# Substitutions in an antibody Fv against a Streptomyces STAS domain-containing protein

The target is a STAS domain-containing protein from Streptomyces: MDATKPIVLVIAGHLTPAEVPRFYEELYERLYGELAALPDDFGAAEVICEVGGLVRPNLAAVEVLARLRLDARRRGCRVRLRGAARELRLLLDLVGLGDMAL

Starting Fv: VH: QVQLQQSGPRLVRPSQTLSLTCAISGDSVSNSRVAWSWIRQSPSRGLEWLGRTYYLSQWFNDYAVSVKSRITVNPDTSRNQFTLQLNSVTPEDTALYYCARSPLFPGGGEGAFDYWGQGTLVTVSS VL: QSALTQPASVSGSPGQSITISCTGTSSDFREDQPVSWYQQHPDKAPKVLLYENSKRPSGVSSRFSGSKSGNTASLTISGLQAEDQADYHCSSEINVKRFVFGGGTKLTVL

In silico complex, binder last:
Amino acid sequence: MDATKPIVLVIAGHLTPAEVPRFYEELYERLYGELAALPDDFGAAEVICEVGGLVRPNLAAVEVLARLRLDARRRGCRVRLRGAARELRLLLDLVGLGDMAL
Amino acid sequence: QVQLQQSGPRLVRPSQTLSLTCAISGDSVSNSRVAWSWIRQSPSRGLEWLGRTYYLSQWFNDYAVSVKSRITVNPDTSRNQFTLQLNSVTPEDTALYYCARSPLFPGGGEGAFDYWGQGTLVTVSS
Amino acid sequence: QSALTQPASVSGSPGQSITISCTGTSSDFREDQPVSWYQQHPDKAPKVLLYENSKRPSGVSSRFSGSKSGNTASLTISGLQAEDQADYHCSSEINVKRFVFGGGTKLTVL
Repeated sequence: MDATKPIVLVIAGHLTPAEVPRFYEELYERLYGELAALPDDFGAAEVICEVGGLVRPNLAAVEVLARLRLDARRRGCRVRLRGAARELRLLLDLVGLGDMAL
Repeated sequence: QVQLQQSGPRLVRPSQTLSLTCAISGDSVSNSRVAWSWIRQSPSRGLEWLGRTYYLSQWFNDYAVSVKSRITVNPDTSRNQFTLQLNSVTPEDTALYYCARSPLFPGGGEGAFDYWGQGTLVTVSS
Repeated sequence: QSALTQPASVSGSPGQSITISCTGTSSDFREDQPVSWYQQHPDKAPKVLLYENSKRPSGVSSRFSGSKSGNTASLTISGLQAEDQADYHCSSEINVKRFVFGGGTKLTVL
């Protein structure tokens, strides 16, 4: 109905491959809680990930973002990235996800 | 082992409220990784999901559009159960009612109803 | 009626393979939504066979397999057996917070 404010998720720090499963689980649970709070008839929601706080972005970070995009789309959500550093944008381009970045 | 045991009246008069209870063993109604649903089955409509309740730092509900104005699904943490209330019933609400559990999150079987109650046939008739 | 369309009935002989389809027909149905499948014998509650399109819970025979392409999901039963005679239902999310079942398919084993 009314355009809702985007859901904002902050992703910061340095991620290692070993951390990805738990980190992603907690991230998606935060997203799900935000979605649960929306009106029953919301159409599509925009999710903005603030990623400027990522330290030495790597393929583990890209894996988290790729999983989030896929799973959020199943909930009717478009995921966009704000503050992506050059290194992160290059990694995203390598895997075909460059269109996530604002 | 998760088990769901249903109870409630089997005959309800038109315009009254249909109320059913689903008691849970082997899990908690406040388990934040699952949702608790009511589903009904009739020859004319088949299986029909009605609504659910779940806990993520607070309680949430989702309801099917067809019954949204008449349905309430409530948890009861002290008795470890959840209930269905369906207001203003008509004979078209005659059905076999099930409660069921489903995981909330991807990778765990999101959206699949993995445990079901035994079913309660509810007849709405004068 | 249902946003998920299944054939009303299918039949097969023991040892054959059969496939049951589940097609999204509503504009609300998104092709990336996961589908689950349920088997229901007479007078019994449904039992989950597959979740997330193709994953089998523990205890479900490998004769049951699933796939999804576009807005059509498929359940395949190979090596058909007499005990496979039952109703089969698909389910998926419609809209953002709601679930729908297909109309069901009655499988007869000849």

All structures here are computer models, and the effects on binding are predicted from them rather than measured.

## Round 1: VH L104I and VL N95G/V96F

Together, VH L104I and VL N95G/V96F (numbered sequentially along each chain) are predicted to strengthen binding, and the variant becomes the parent.

In CDR-L3, Val96 touches target Phe42 and Arg75. The larger Phe96 keeps Arg75 and exchanges Phe42 for Tyr32, Leu35 and Ala36 on a target helix. VL Gly95 adds a backbone hydrogen bond to target Arg75, where Asn95 has no steady contact, although VL Lys97 loses two bonds to the target backbone. In CDR-H3, Ile104 meets target Tyr32 as leucine does. Better hydrophobic coverage is a plausible explanation, but no single substitution can take the credit.

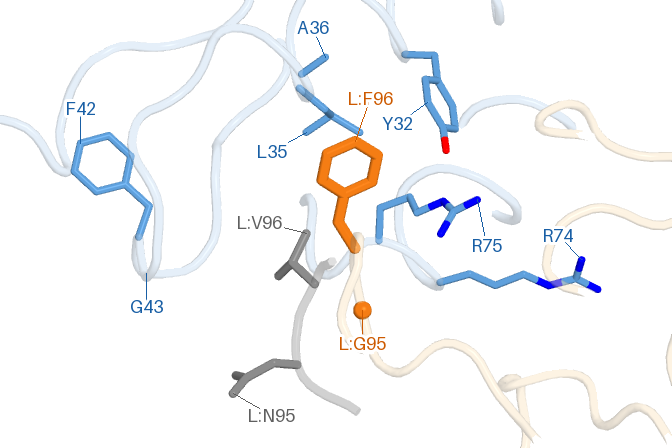
VL V96F and N95G near target Tyr32, Leu35, Ala36 and Arg75, with old side chains gray, new ones orange and target residues blue. Each close-up shows one of several predicted models, with close polar atoms joined by dashes; the discussion ignores those that don't recur across predictions.

## Round 2: VH R52M/L56E/I104H

VH R52M/L56E/I104H is predicted to be strongly deleterious, and the parent stays. No reliable bound arrangement emerges. In the parent, all three positions touch target Tyr32. Methionine cannot reproduce the hydrogen bond from VH Arg52, and VH Glu56 would put a negative charge beside target Glu29, so several things may contribute.

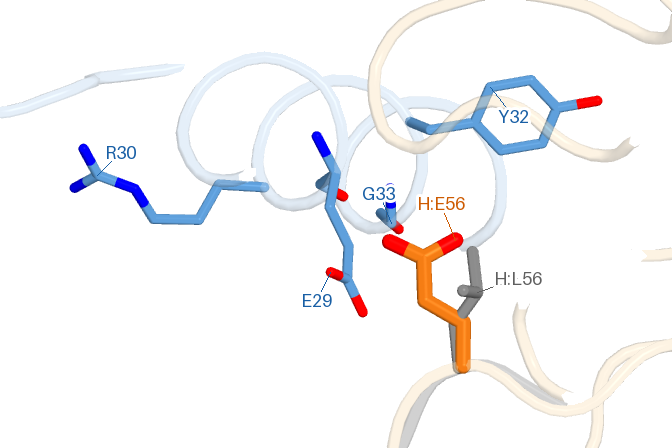
VH L56E laid onto the parent's pose, near target Glu29 and Tyr32.

## Round 3: VH S32F/F60I and VL F96Y

Combining VH S32F/F60I with VL F96Y is predicted to destabilize the complex severely. The variant cannot be placed with confidence, so its contacts are unknown. In the parent, VH Ser32 only grazes target Glu29, while VH Phe60 and VL Phe96 both cover target Ala36. Removing one ring and adding a hydroxyl to the other may spoil that nonpolar fit.

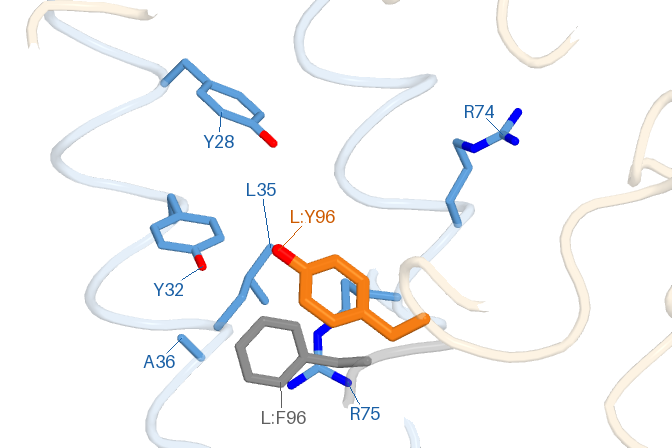
VL F96Y with target Tyr32, Leu35, Ala36 and Arg75.

## Round 4: VL D32E/E93K/F96W

VL D32E/E93K/F96W is predicted to be very harmful and leaves the binding geometry uncertain. The parent's VL Asp32 and Glu93 form salt bridges with target Arg73 and Arg75, respectively. Lys93 would turn attraction into repulsion, a reasonable suspect, though the longer Glu32 and bulkier Trp96 could also matter.

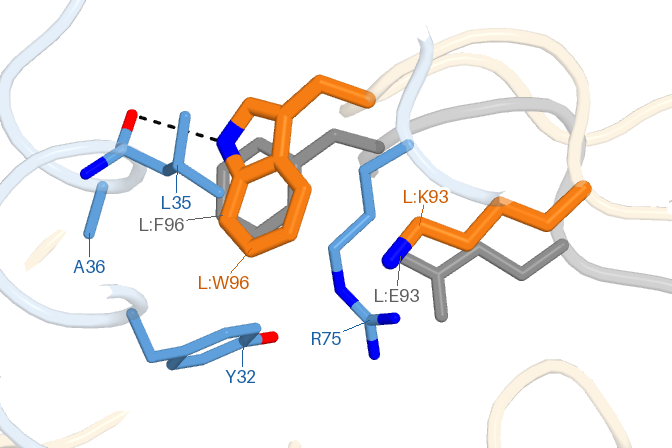
VL F96W and E93K with target Tyr32, Leu35, Ala36 and Arg75.

## Round 5: VH E110M

On its own, VH E110M is predicted to weaken binding. This CDR-H3 glutamate hydrogen-bonds to target Tyr28 and pairs with the charge of target Arg75, whereas methionine merely rests against Arg75. Hydrogen bonds from VL Gln33 and Gly95 also disappear. The site appears to need a carboxylate more than extra nonpolar surface.

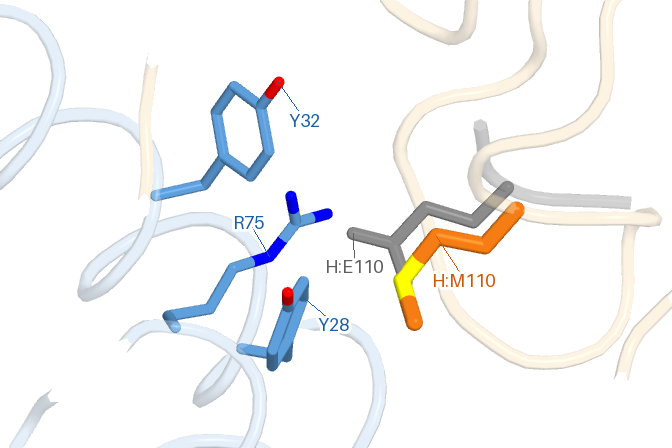
VH E110M with target Tyr28, Tyr32 and Arg75.

## Round 6: VH I104Y

VH I104Y is predicted to be deleterious. Both side chains contact target Tyr32, but the surroundings shift: VL Gly95 loses its bond to target Arg75, and VL Lys97 trades a salt bridge with target Asp40 for contacts with Ala36. The larger ring may nudge the Fv out of position.

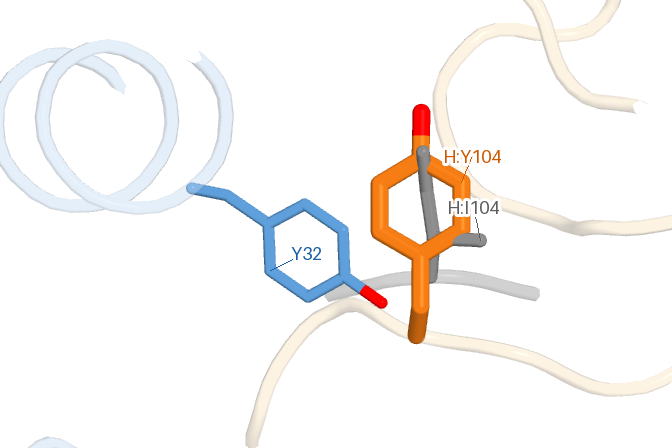
VH I104Y beside target Tyr32.

## Round 7: VL F96Q

With VL F96Q, binding is predicted to weaken sharply. Glutamine reaches target Phe42 and hydrogen-bonds to the Arg75 backbone, but gives up the ring's contacts with target Tyr32, Leu35 and Ala36. The VL Gln33 and Gly95 hydrogen bonds go too. This isolated change suggests that new polar bonds do not make up for uncovering the hydrophobic patch.

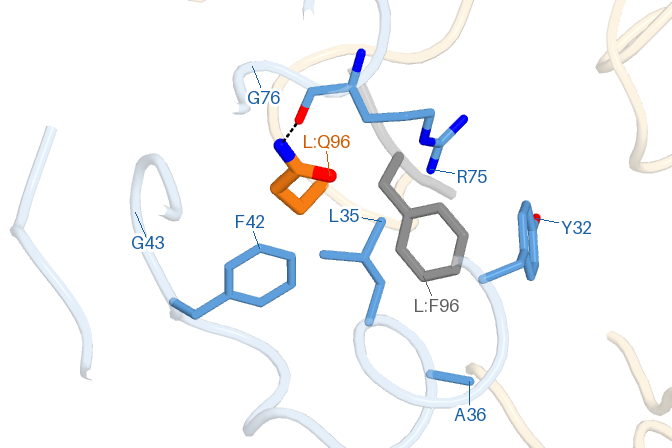
VL F96Q with target Tyr32, Leu35, Ala36, Phe42 and Arg75.

## Round 8: VH F105R

VH F105R is predicted to be beneficial and is carried forward. In CDR-H3, Phe105 lies against target Tyr28 and Glu29. Arginine leaves Tyr28 and forms a salt bridge with Glu29, while neighbouring VH Pro106 swaps target Asp71 for Tyr24. A polar side chain plausibly suits this acidic stretch of helix better than a phenyl ring.

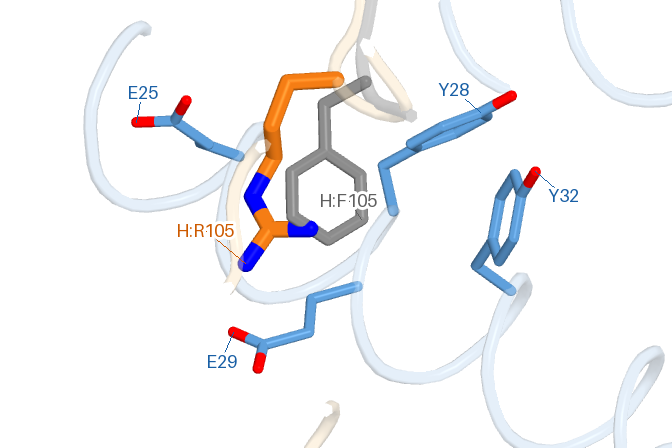
VH F105R with target Glu25, Tyr28, Glu29 and Tyr32.

## Round 9: VH I104F

The substitution VH I104F is predicted to destabilize the complex greatly. Contact with target Tyr32 persists, but VL Gly95 loses its hydrogen bond, and VH framework Asp62 comes close to the like-charged target Asp40. As with tyrosine, an aromatic ring seems to fit less well than a compact aliphatic side chain.

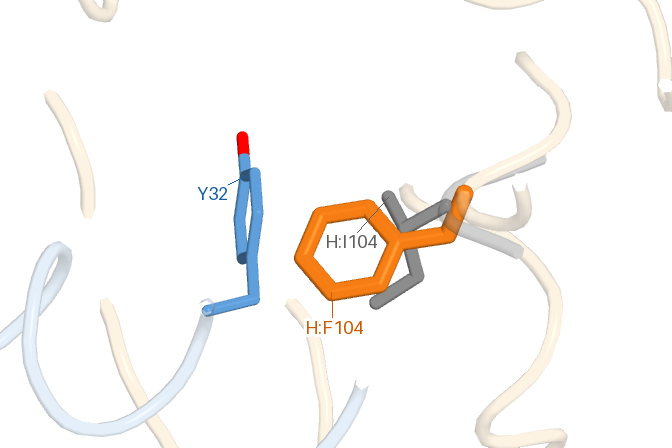
VH I104F beside target Tyr32.

## Round 10: VH R105H

VH R105H is predicted to be roughly neutral, so arginine stays. Histidine loses the salt bridge to target Glu29 and only brushes target Tyr28. The contacts do not explain why this costs so little, and they caution against crediting the gain in round 8 to the salt bridge alone.

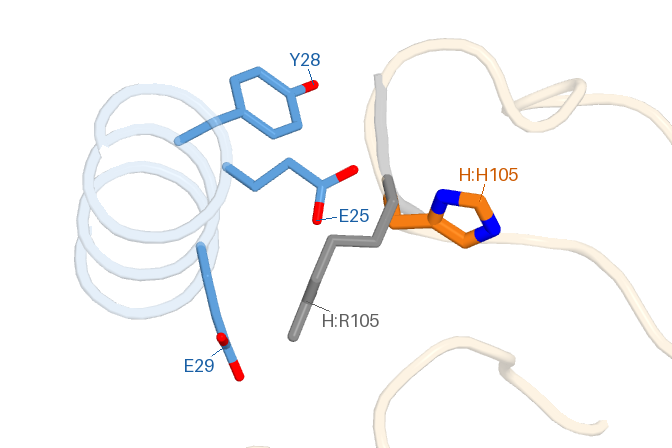
VH R105H with target Glu25, Tyr28 and Glu29.

## Round 11: VH P106I

At the next position, VH P106I is predicted to be highly deleterious. Isoleucine keeps target Tyr28 but exchanges Tyr24 for Asp71. Despite some new contacts elsewhere, VL Gly95 loses its bond to target Arg75. Proline's constrained backbone may hold CDR-H3 in a shape that the wider interface depends on.

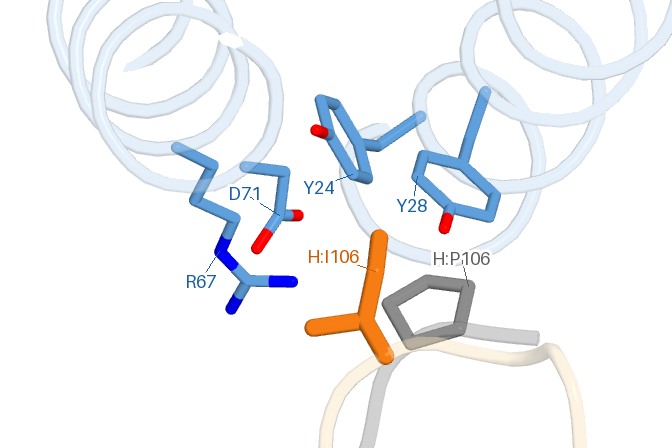
VH P106I with target Tyr24, Tyr28 and Asp71.

## Round 12: VH G108S/G111E and VL D32W

VH G108S/G111E with VL D32W is predicted to stabilize the complex, and all three substitutions enter the parent.

In CDR-L1, Asp32 by now makes only marginal contact with target Arg73 and Arg74. Tryptophan lies against both and hydrogen-bonds to the Arg73 backbone; broad aromatic rings often pair well with arginine. VL Glu52 gains a salt bridge to target Arg74, while VL Arg30 loses its bond to Arg73. Neither VH position has a steady target contact before or after, but replacing glycines can alter a loop's shape, so tryptophan may not be the whole explanation.

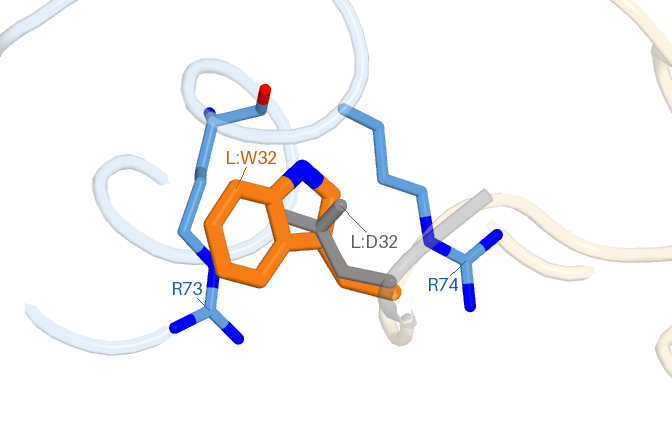
VL D32W with target Arg73 and Arg74.

## Round 13: VH I104Y and VL W32E/E52Y

VH I104Y plus VL W32E/E52Y is predicted to weaken binding drastically, with no dependable model of the complex. The VL changes remove the ring against target Arg73 and Arg74 and the CDR-L2 acid paired with Arg74. VH Tyr104, already unfavorable alone, probably adds to the damage.

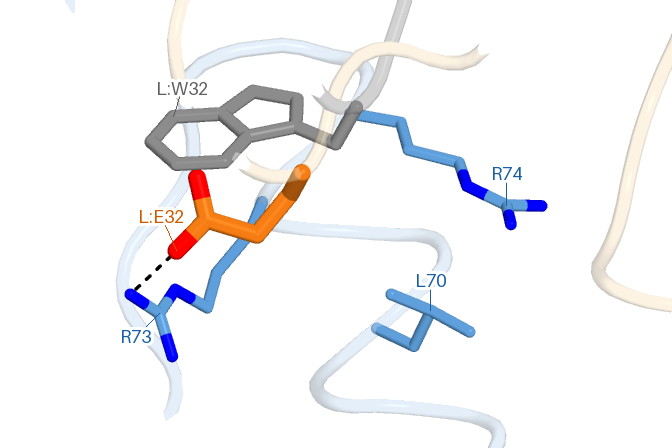
VL W32E with target Leu70, Arg73 and Arg74.

## Round 14: VH F60Y/E110Y and VL W32Y

The three tyrosines of VH F60Y/E110Y and VL W32Y are predicted to be very harmful. VH Tyr60 keeps target Ala36 but loses Ala37. VH Tyr110 touches target Arg75 without glutamate's salt bridge or its bond to Tyr28. VL Tyr32 still reaches target Arg73 and Arg74, yet the VL Glu52 and Gly95 interactions vanish. Given round 5, losing VH Glu110 likely explains part of this.

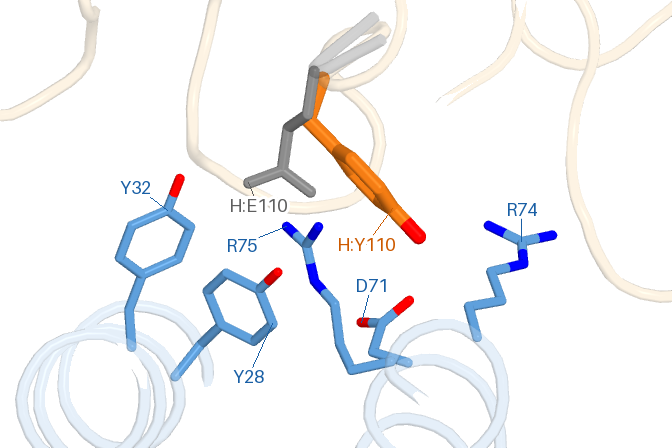
VH E110Y with target Tyr28, Tyr32 and Arg75.

## Round 15: VH F60L and VL W32R/F96L

Pairing VH F60L with VL W32R/F96L is predicted to destabilize the complex substantially. VH Leu60 hardly reaches target Ala36, and VL Leu96 keeps target Leu35 and Arg75 but loses Tyr32 and Ala36. VL Arg32 retains only target Arg74 and brings positive charge to a basic patch. Thinner packing at all three sites is a likely cause.

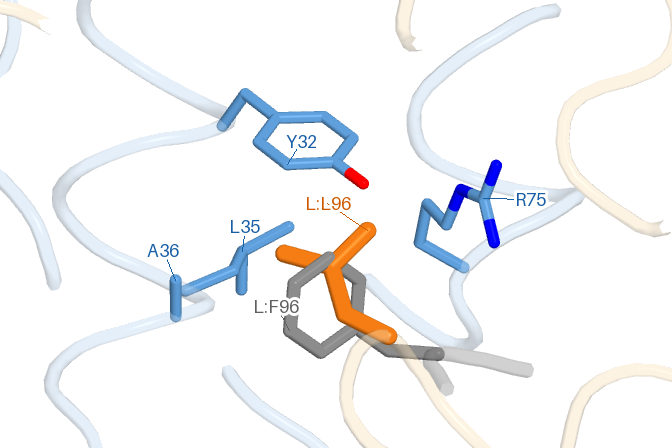
VL F96L with target Tyr32, Leu35, Ala36 and Arg75.

## Round 16: VH I104Y/P106Y and VL E52Q

VH I104Y/P106Y with VL E52Q is predicted to be severely deleterious, and the Fv's placement is unresolved. It replaces two CDR-H3 residues already shown to be sensitive and removes the charge paired with target Arg74. Their separate contributions cannot be told apart.

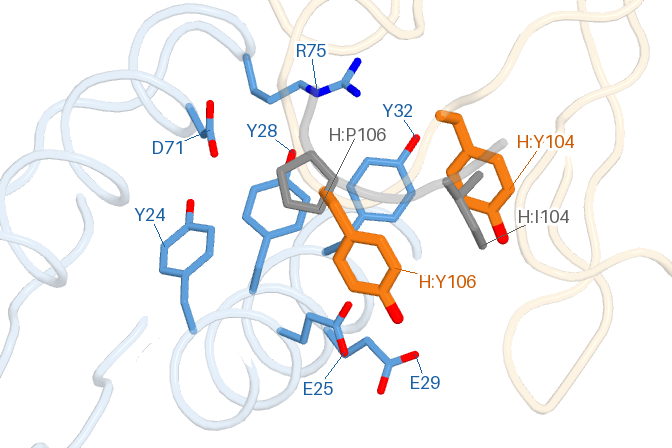
VH P106Y and I104Y with target Tyr24, Tyr28 and Tyr32.

## Round 17: VH R52V

VH R52V alone is predicted to weaken binding greatly and yields no trustworthy bound structure. In CDR-H2, Arg52 hydrogen-bonds to target Tyr32, which a short, nonpolar valine side chain cannot do. One bond may not explain so large an effect; arginine could also support the neighbouring loops.

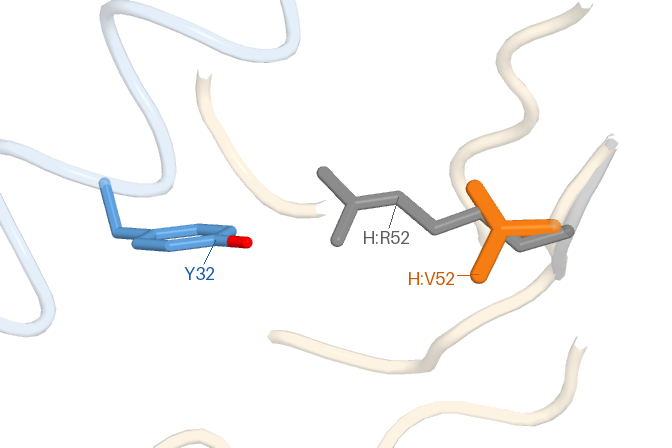
VH R52V laid onto the parent's pose, beside target Tyr32.

## The resulting design and what the predictions favor

The best design comes from round 12 and carries VH L104I/F105R/G108S/G111E and VL D32W/N95G/V96F. It is predicted to bind far better than the starting Fv, with a confidently modelled interface.

Final Fv: VH: QVQLQQSGPRLVRPSQTLSLTCAISGDSVSNSRVAWSWIRQSPSRGLEWLGRTYYLSQWFNDYAVSVKSRITVNPDTSRNQFTLQLNSVTPEDTALYYCARSPIRPGSGEEAFDYWGQGTLVTVSS VL: QSALTQPASVSGSPGQSITISCTGTSSDFREWQPVSWYQQHPDKAPKVLLYENSKRPSGVSSRFSGSKSGNTASLTISGLQAEDQADYHCSSEIGFKRFVFGGGTKLTVL

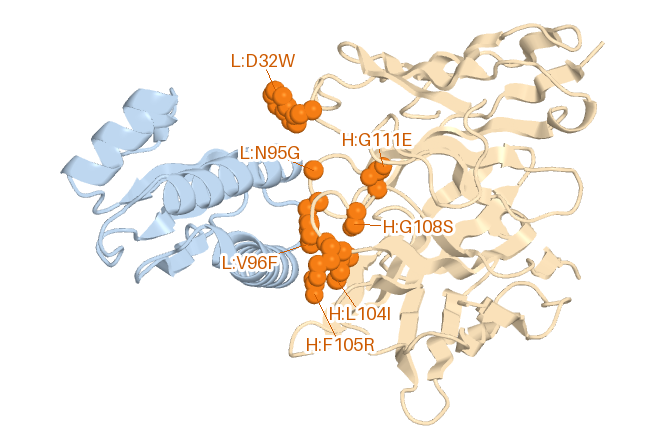
The whole final complex, with the target pale blue, the Fv pale orange and side chains that differ from the start as orange spheres.

Around target Tyr32, Leu35, Ala36 and Ala37, the predictions favor closely fitted nonpolar groups: phenylalanine at VL 96, a compact aliphatic residue at VH 104 and probably phenylalanine at VH 60, which is only changed in combinations. They also favor keeping VH Arg52 bonded to target Tyr32 and VH Pro106 against target Tyr24 and Tyr28.

For the basic run of target Arg73 to Arg75, they favor an acid at VH 110 and, on evidence from combined substitutions, acids at VL 52 and 93, tryptophan at VL 32 and glycine at VL 95. Near target Glu29, VH 105 accepts arginine or histidine about equally.

The changes to avoid, by these predictions, are aromatic rings at VH 104, a polar replacement at VL 96, loss of VH Arg52 or Pro106, and removal or reversal of the charges facing the target's arginines. Watch the VL Gly95 backbone bond to target Arg75 as well, since it repeatedly disappears in unfavorable variants, even when the substitution is on the other chain.